# A nanobody interface on an archaeal nucleoside-diphosphate kinase

The starting design was a 118-residue nanobody (VHH) modelled against a nucleoside-diphosphate kinase from Archaea. All structures and binding changes described here were predicted by a computational model, and none was observed in an experiment.

Target sequence: MEFTFVYIKPDAVSRKVAHDVLQDLLDNGIEILRIKVKKMSLEEAEKLYEMHKGKDFYEALLKYVTSDKVVLMKAYGKNIVKRVREVIGATDPSKAKEGTIRRKYGIGLKDGIIYNAIHAADSIENAEREAKIFFEY

Starting nanobody sequence: QVQLQESGGGLVQPGGSLRLSCIASGRMEKVTLEGWFRQVPGKERTFVSGIWINSHSNYYVNSVKGRFTISRDRAKNTVYLQMNSLKPEDTAVYYCAAYPGEDLDMYWGQGTQVTVSS

In silico complex, binder last:
Amino acid sequence: MEFTFVYIKPDAVSRKVAHDVLQDLLDNGIEILRIKVKKMSLEEAEKLYEMHKGKDFYEALLKYVTSDKVVLMKAYGKNIVKRVREVIGATDPSKAKEGTIRRKYGIGLKDGIIYNAIHAADSIENAEREAKIFFEY
Amino acid sequence: QVQLQESGGGLVQPGGSLRLSCIASGRMEKVTLEGWFRQVPGKERTFVSGIWINSHSNYYVNSVKGRFTISRDRAKNTVYLQMNSLKPEDTAVYYCAAYPGEDLDMYWGQGTQVTVSS
């Protein structure tokens, strides 16, 4: 059994669809161990996106992810990293399969930022690293 | 500081009903989410149902949808979980939980046992 890190992004929260996104995860059988609802601090955003430091879009990304409350979660289960990524769909909402969260609630790319409603860790290693930023063990 | 006190657990036959209550006290103005988690021995404590304090949004895991109803009495700072059509699979310790916001961890009650058995 493993866990993954998931968070509902500010664009979904500000459009008042965070409820629908969360319920869609639950309807797909995703089990949740922890939930936090908060505005991400600058320090947390810098840690989360440290691999993008120095890129042209970095400052805009930090401004975006700290712009409103987010819903942070640890999800749990067998193959949960892969399962959640299948539920949420491709990063680009226009390429996400029908029925996935990003297809339903994602907007698209604007000014170098992808507004795709939700983030999920892409590996077990990243799930552990990302979760440690927001959750104590 | 938020303190949570559960009540309403017990032994019930399959198909029966129970209503869990969770009375919250303390600094509630920053609490953004209240809800219920449950734990079967040897497994993780997992989310069952929740309510956002500042909205009308309720959440349910698929296995309880249509059978459980969460509600909140703001005057009493009490969250209820009405559990209908109970199944043996619902047997667990139920924990009330609240997220007070900011960088604080979730607050938990002490848990109340629900046992569904003939």

Residues are numbered sequentially along each chain, without an antibody numbering scheme.

The nanobody lay across a target strand running from Leu33 to Lys38 and a neighbouring helix. Binder Thr32 and Leu33, in CDR1, rested on target Val37 and Ile35, respectively. In CDR2, Trp52 covered target Ala18, Val37 and Val71, while Ser57 and Tyr59 met the helix at His19. From the framework, Phe47 sat against target Leu26, Ile32 and Ile35, and Lys65 formed a salt bridge with target Asp27. CDR3 ran alongside target Arg34, Lys36 and Lys38.

## CDR3 along the target strand

Y99N was predicted to strengthen binding relative to the starting design. Binder Tyr99 had rested against target Lys36 and Val37. Asn99 kept the Lys36 contact and formed hydrogen bonds to the backbone of target Ile35 and Val37. A short amide can pair with the exposed backbone groups of a strand, which probably explained the gain. This variant became the current lead.

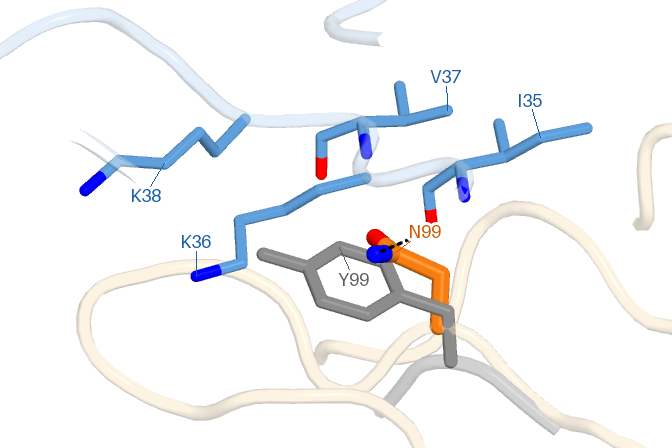
Y99N beside target Ile35, Lys36, Val37 and Lys38, with the old side chain in gray, the new one in orange and target residues in blue. Here and below, any dashes link polar atoms that lie close in one sampled model; some don't hold up in repeat predictions, and the text doesn't count them.

With D103S, predicted binding was essentially unchanged. Binder Asp103 had formed a salt bridge with target Lys38 but also lay near the like charge of target Glu44. Ser103 had neither interaction, and its backbone made a hydrogen bond to target Lys36. The losses and gains may have cancelled, and the lead kept Asp103.

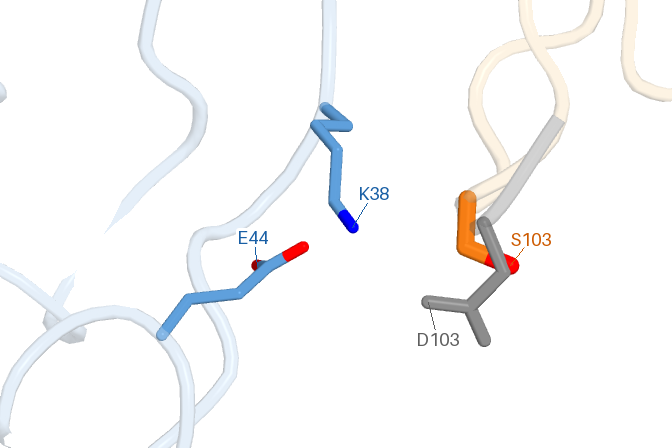
D103S with target Lys38 and Glu44.

M106F ranked lower than the current lead and was dropped. Binder Met106 had lain along target Arg34, whereas Phe106 settled against target Ile35. Binder Asp105 gained a salt bridge with target Lys36, but Asn99 lost its hydrogen bond to the Ile35 backbone. The rigid ring seemed to suit this spot less well than a flexible chain that could follow the arginine.

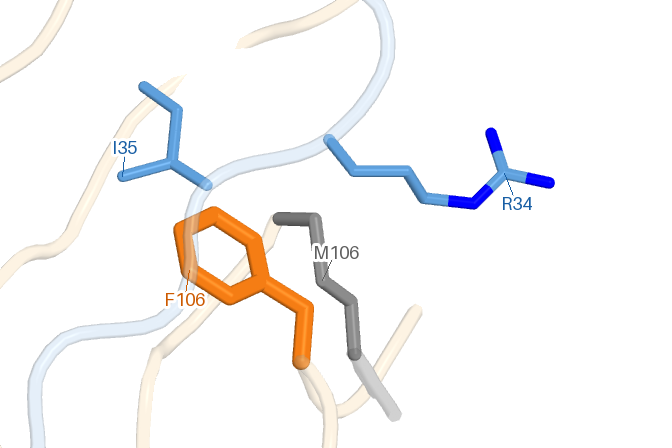
M106F with target Arg34 and Ile35.

## The acidic stretch of CDR3 and the neighbouring loops

L33A+N58I+E102G+D103S came out behind in the prediction and was set aside. Shortening binder Leu33 removed its contact with target Ile35, and Ser103 again traded the Lys38 salt bridge for a backbone hydrogen bond to target Lys36. Binder positions 58 and 102 only grazed the target before and after, while Tyr59 gained contact with target Leu26. D103S had been neutral alone, but the cost could not be assigned to any one replacement.

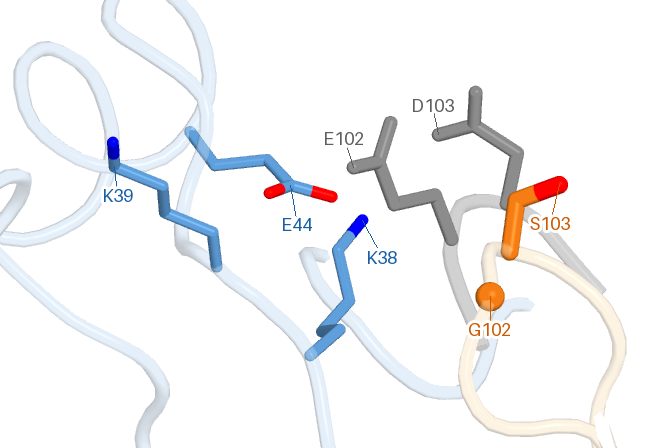
D103S and E102G with target Lys38, Lys39 and Glu44.

T32Y+W52P+D103E+D105W was predicted to bind far worse than the lead. Binder Tyr32 kept the contact with target Val37 and reached Lys69, but Pro52 lost the hold that tryptophan had on target Val37 and Val71. Glu103 did not keep the Lys38 salt bridge despite having the same charge as aspartate, and Trp105 only brushed target Lys36 and Glu136. Any of these changes could have contributed, and none was kept.

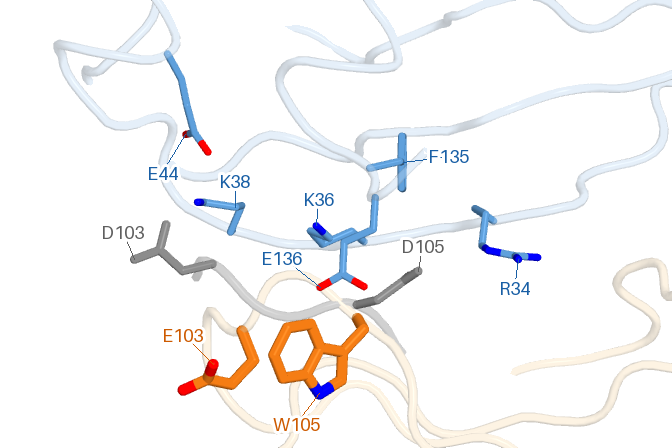
D105W and D103E with target Arg34, Lys36, Lys38, Glu44 and Glu136.

On its own, D105L ranked far lower and was discarded. Binder Asp105 had sat near target Glu136, so removing its charge might have been expected to help. Yet Leu105 made only slight contact with target Lys36, and binder Phe47 lost its contact with Ile35. These changes did not fully explain so large a drop. A hydrophobic side chain may simply have been poorly suited to such charged surroundings.

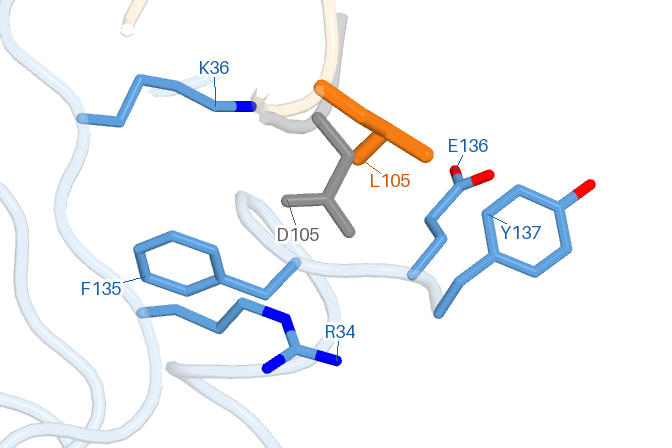
D105L with target Arg34, Lys36, Phe135, Glu136 and Tyr137.

For G101W+D105Q+M106W, predicted binding was sharply reduced, and the lead stayed as it was. Binder Gly101 had grazed target Val37 and Lys38, Asp105 had lain near Glu136, and Met106 had rested on Arg34. The variant could not be placed reliably on the target, so its contacts could not be read. Two added tryptophans may have crowded CDR3, although that remained a guess.

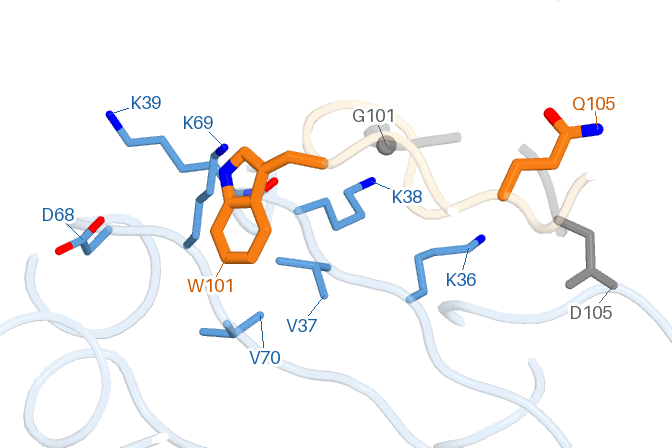
G101W and D105Q laid onto the earlier design's pose, near target Lys36, Val37, Lys38 and Lys69.

S57V+G101Y+D105S came out about level in the prediction and was not adopted. Binder Val57 touched target His19 as serine had, Tyr101 lay against target Lys38 and Lys69, and Ser105 formed a hydrogen bond with target Glu136. Binder Phe47 again lost Ile35, so that loss alone was unlikely to explain the D105L result. In this combination at least, position 101 accepted a ring and position 105 a small polar residue.

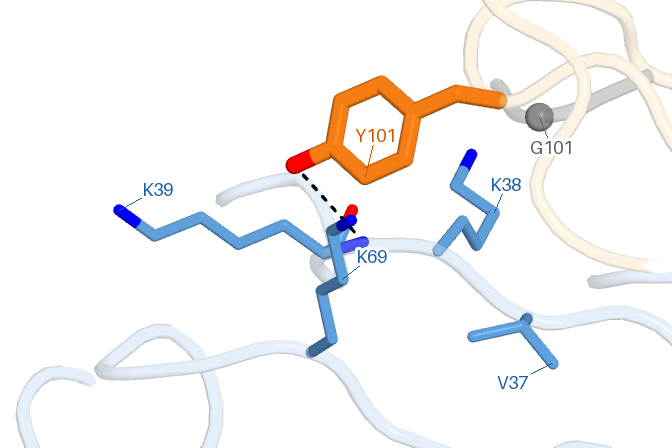
G101Y with target Val37, Lys38, Lys39 and Lys69.

## Around target Arg34, Lys38 and Lys69

T32L+E102W+M106E left predicted binding about the same, and the lead was retained. Binder Leu32 touched target Lys69 as well as Val37, while Trp102, like the glutamate before it, made only glancing contact. Glu106 formed a salt bridge with target Arg34, and binder Asp105 gained one with Lys36. Together, these added contacts brought no net benefit.

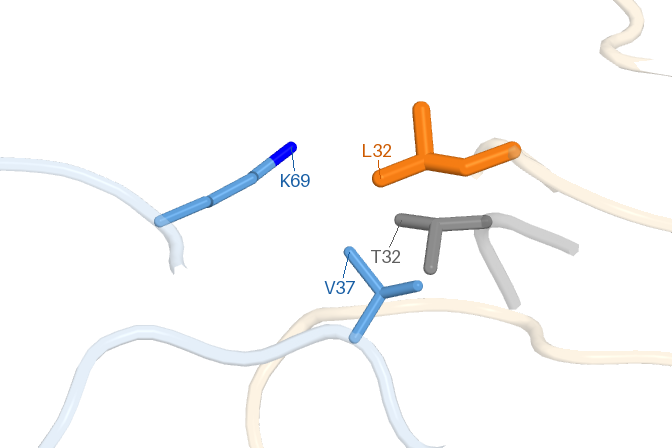
T32L with target Val37 and Lys69.

M106E alone was predicted to bind better and became the current lead. Binder Glu106 lay along target Arg34 as methionine had, adding a salt bridge to it and a hydrogen bond to the Ile35 backbone. The salt bridge from binder Asp105 to target Lys36 also appeared. Glutamate probably suited the site because it combined a flexible chain with a charge opposite to arginine's. The accompanying replacements had apparently masked this benefit in the previous variant.

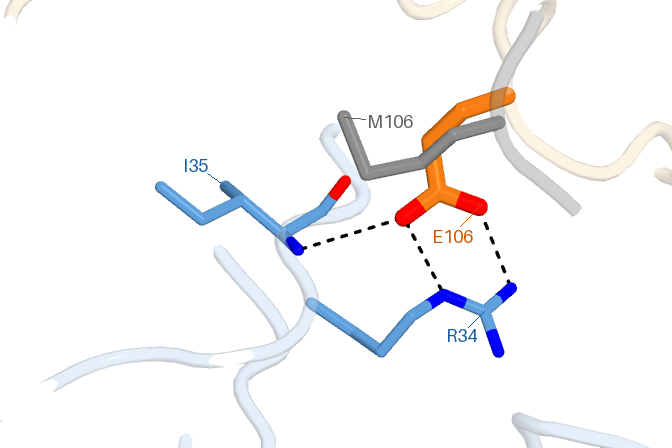
M106E with target Arg34 and Ile35.

E29S+T32L+E102W+L104D ranked about the same as the new lead and was not carried forward. Binder Ser29 and Trp102 made no lasting contact, and Leu32 again reached target Lys69. Where Leu104 had only skimmed target Lys36, Asp104 made a backbone hydrogen bond to it and a salt bridge with Lys38, close to target Glu44. Binder Asp103 lost its own bridge to Lys38, so the charge pair had merely moved along the loop. Binder Asn62 also lost contact with target Asp27.

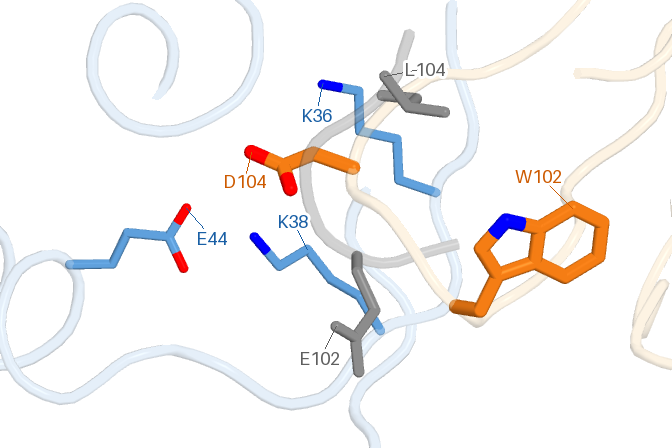
L104D and E102W with target Lys36, Lys38 and Glu44.

Tested singly, T32L made no appreciable difference to predicted binding, so the lead kept Thr32. The longer binder side chain still covered target Val37 and extended to Lys69. Touching a flexible lysine in a loop apparently added little.

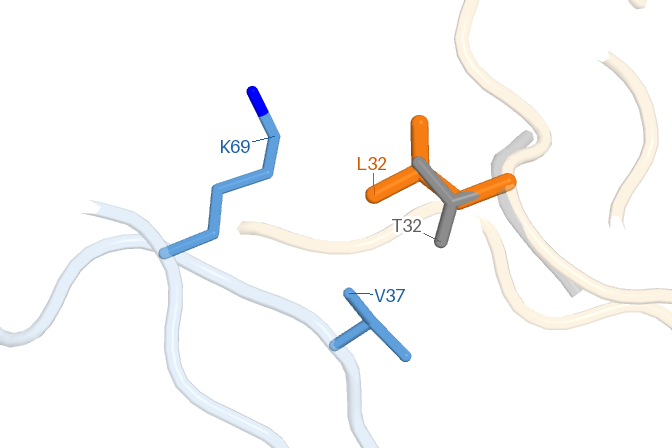
T32L with target Val37 and Lys69.

## The surface around target Ile35 and Val37

Predicted binding improved with T32L+W52L+S55L+G101E, which became the current lead. Binder Leu32 made its familiar contacts, and Leu52 kept target Val37 while giving up Val71. Leu55 came just within reach of target Ala18, where serine had made no stable contact. Glu101 brushed target Lys69, whereas glycine had grazed Val37 and Lys38.

Binder Asn99 and Glu106 both lost their hydrogen bonds to the target Ile35 backbone, so those bonds were evidently dispensable here. The contacts did not explain the gain well, and no single replacement could be credited, though T32L had done little alone.

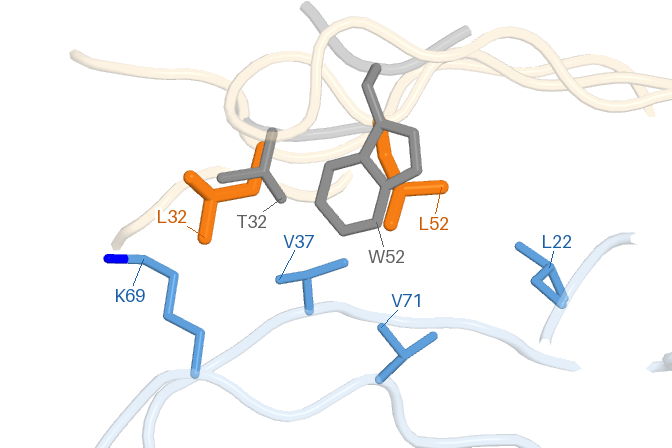
W52L and T32L with target Leu22, Val37, Lys69 and Val71.

N99F was predicted to weaken binding greatly and was dropped. Binder Asn99 had touched target Lys36 and formed a hydrogen bond to the Val37 backbone. Phe99 lost both interactions and rested on target Ile35 instead. Asparagine had now outranked both tyrosine and phenylalanine, suggesting that this position needed a compact backbone partner more than a ring.

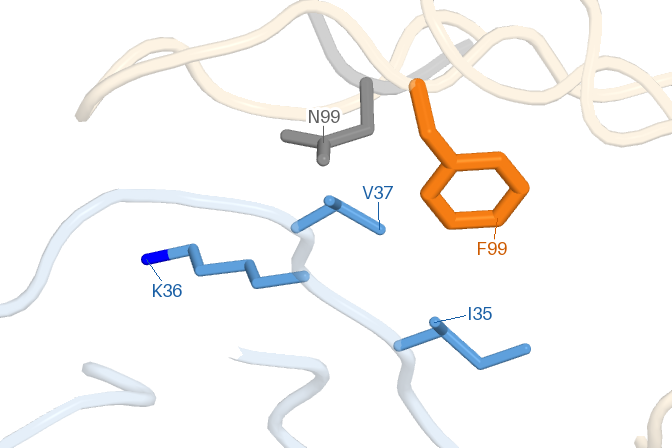
N99F with target Ile35, Lys36 and Val37.

L33A ranked about level with the lead, which kept its leucine. Binder Leu33 had by now settled on both target Ile35 and Val37, while Ala33 only grazed Val37. That hydrophobic contact therefore seemed to contribute little.

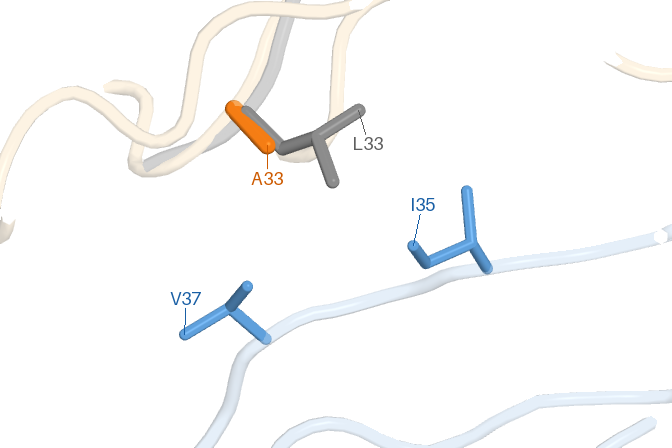
L33A with target Ile35 and Val37.

L33I+S57T+D105Y was predicted to bind worse and was set aside. Binder Ile33 and Thr57 preserved the earlier contacts, with target Ile35 and Val37 and with His19, respectively. Asp105 had been forming salt bridges with both target Arg34 and Lys36, whereas Tyr105 found no stable partner. Binder Asp103 also lost its bridge to Lys38. D105Y was the likeliest cause, in keeping with D105L, but it was not tested alone.

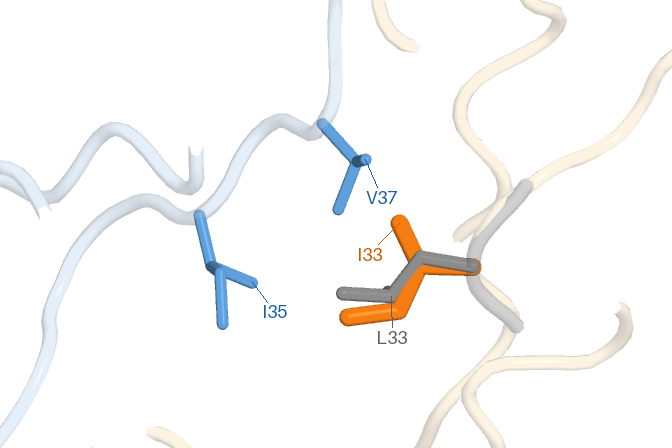
L33I with target Ile35 and Val37.

L52I+D103A+L104D came out ahead in the prediction and became the current lead. Binder Ile52 traded leucine's firmer contact with target Val37 for light touches on Leu22, Ile35 and Val37. Ala103 made no lasting contact. Asp104, replacing a leucine that had no stable partner, took over the salt bridge with target Lys38 and added a backbone hydrogen bond to Lys36, though it too lay near target Glu44.

The earlier L104D variant, which was neutral, had kept Asp103. One acid at this spot may have suited the target better than two, but the variants differed elsewhere and a contribution from L52I could not be excluded.

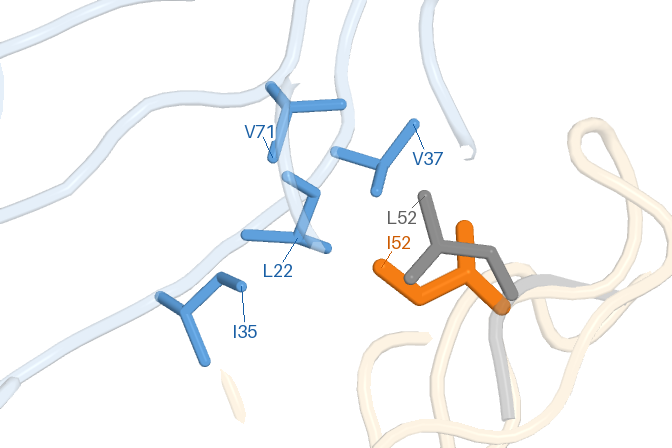
L52I with target Leu22, Ile35, Val37 and Val71.

Repeated on this lead, L33A again left predicted binding essentially unchanged and was not kept. The binder alanine lost target Ile35 and stayed only marginally in touch with Val37. The same result in a second background supported a minor role for this side chain.

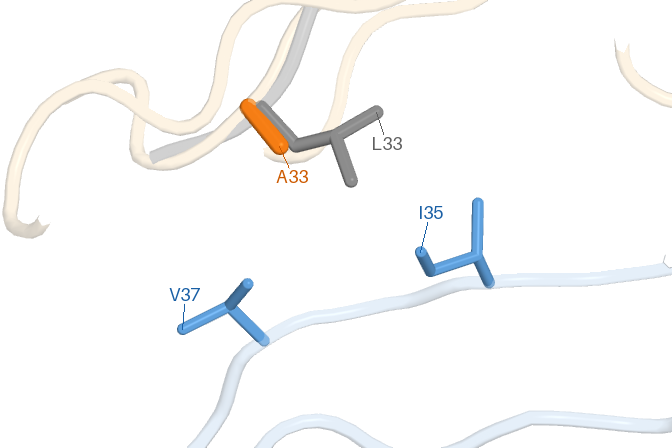
L33A with target Ile35 and Val37.

## The whole interface

The best design overall carried T32L+W52I+S55L+Y99N+G101E+D103A+L104D+M106E. It was predicted to bind far better than the starting design, and its interface was modelled with confidence. In this complex, binder Leu55 rested on target Ala18 and His19, and Glu101 formed a salt bridge with target Lys69.

Final nanobody sequence: QVQLQESGGGLVQPGGSLRLSCIASGRMEKVLLEGWFRQVPGKERTFVSGIIINLHSNYYVNSVKGRFTISRDRAKNTVYLQMNSLKPEDTAVYYCAANPEEADDEYWGQGTQVTVSS

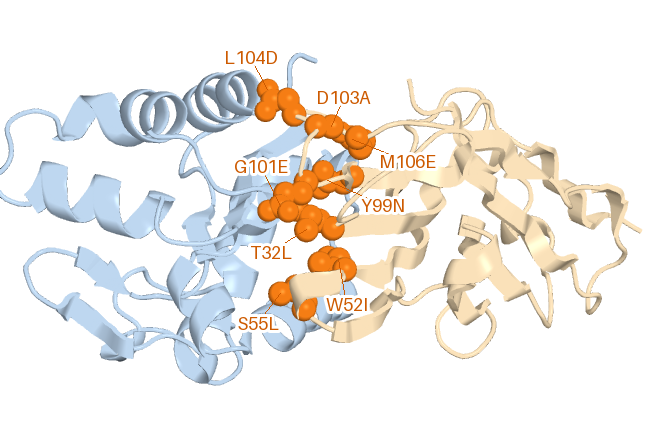
The whole final complex, with the target in pale blue, the binder in pale orange and the side chains that differ from the start as orange spheres.

The predictions favored a polar, acidic CDR3 along the target strand. The clearest evidence was for binder Asn99, a small amide paired with the target Val37 backbone, and Glu106, a flexible acid beside target Arg34. Binder Asp105 bridged target Arg34 and Lys36, although serine was tolerated there in one combination. Acids at binder positions 101 and 104 met target Lys69 and Lys38, but their benefit was seen only alongside other replacements.

On the helical side, binder Phe47 and Tyr59 supplied aromatic packing, the Phe47 and Tyr60 backbones made hydrogen bonds to target Ile32 and Gln23, and Lys65 paired with target Asp27. These residues were never varied, so their importance was inferred from the structure alone. Aliphatic side chains at binder positions 52 and 55 accompanied higher rankings, while positions 32 and 33 tolerated the size changes tested singly.

The predictions argued against aromatic rings at binder positions 99 and 106, and against large hydrophobic side chains at 105. Along this strand, they favored matching the target's backbone groups and positive charges over adding bulk.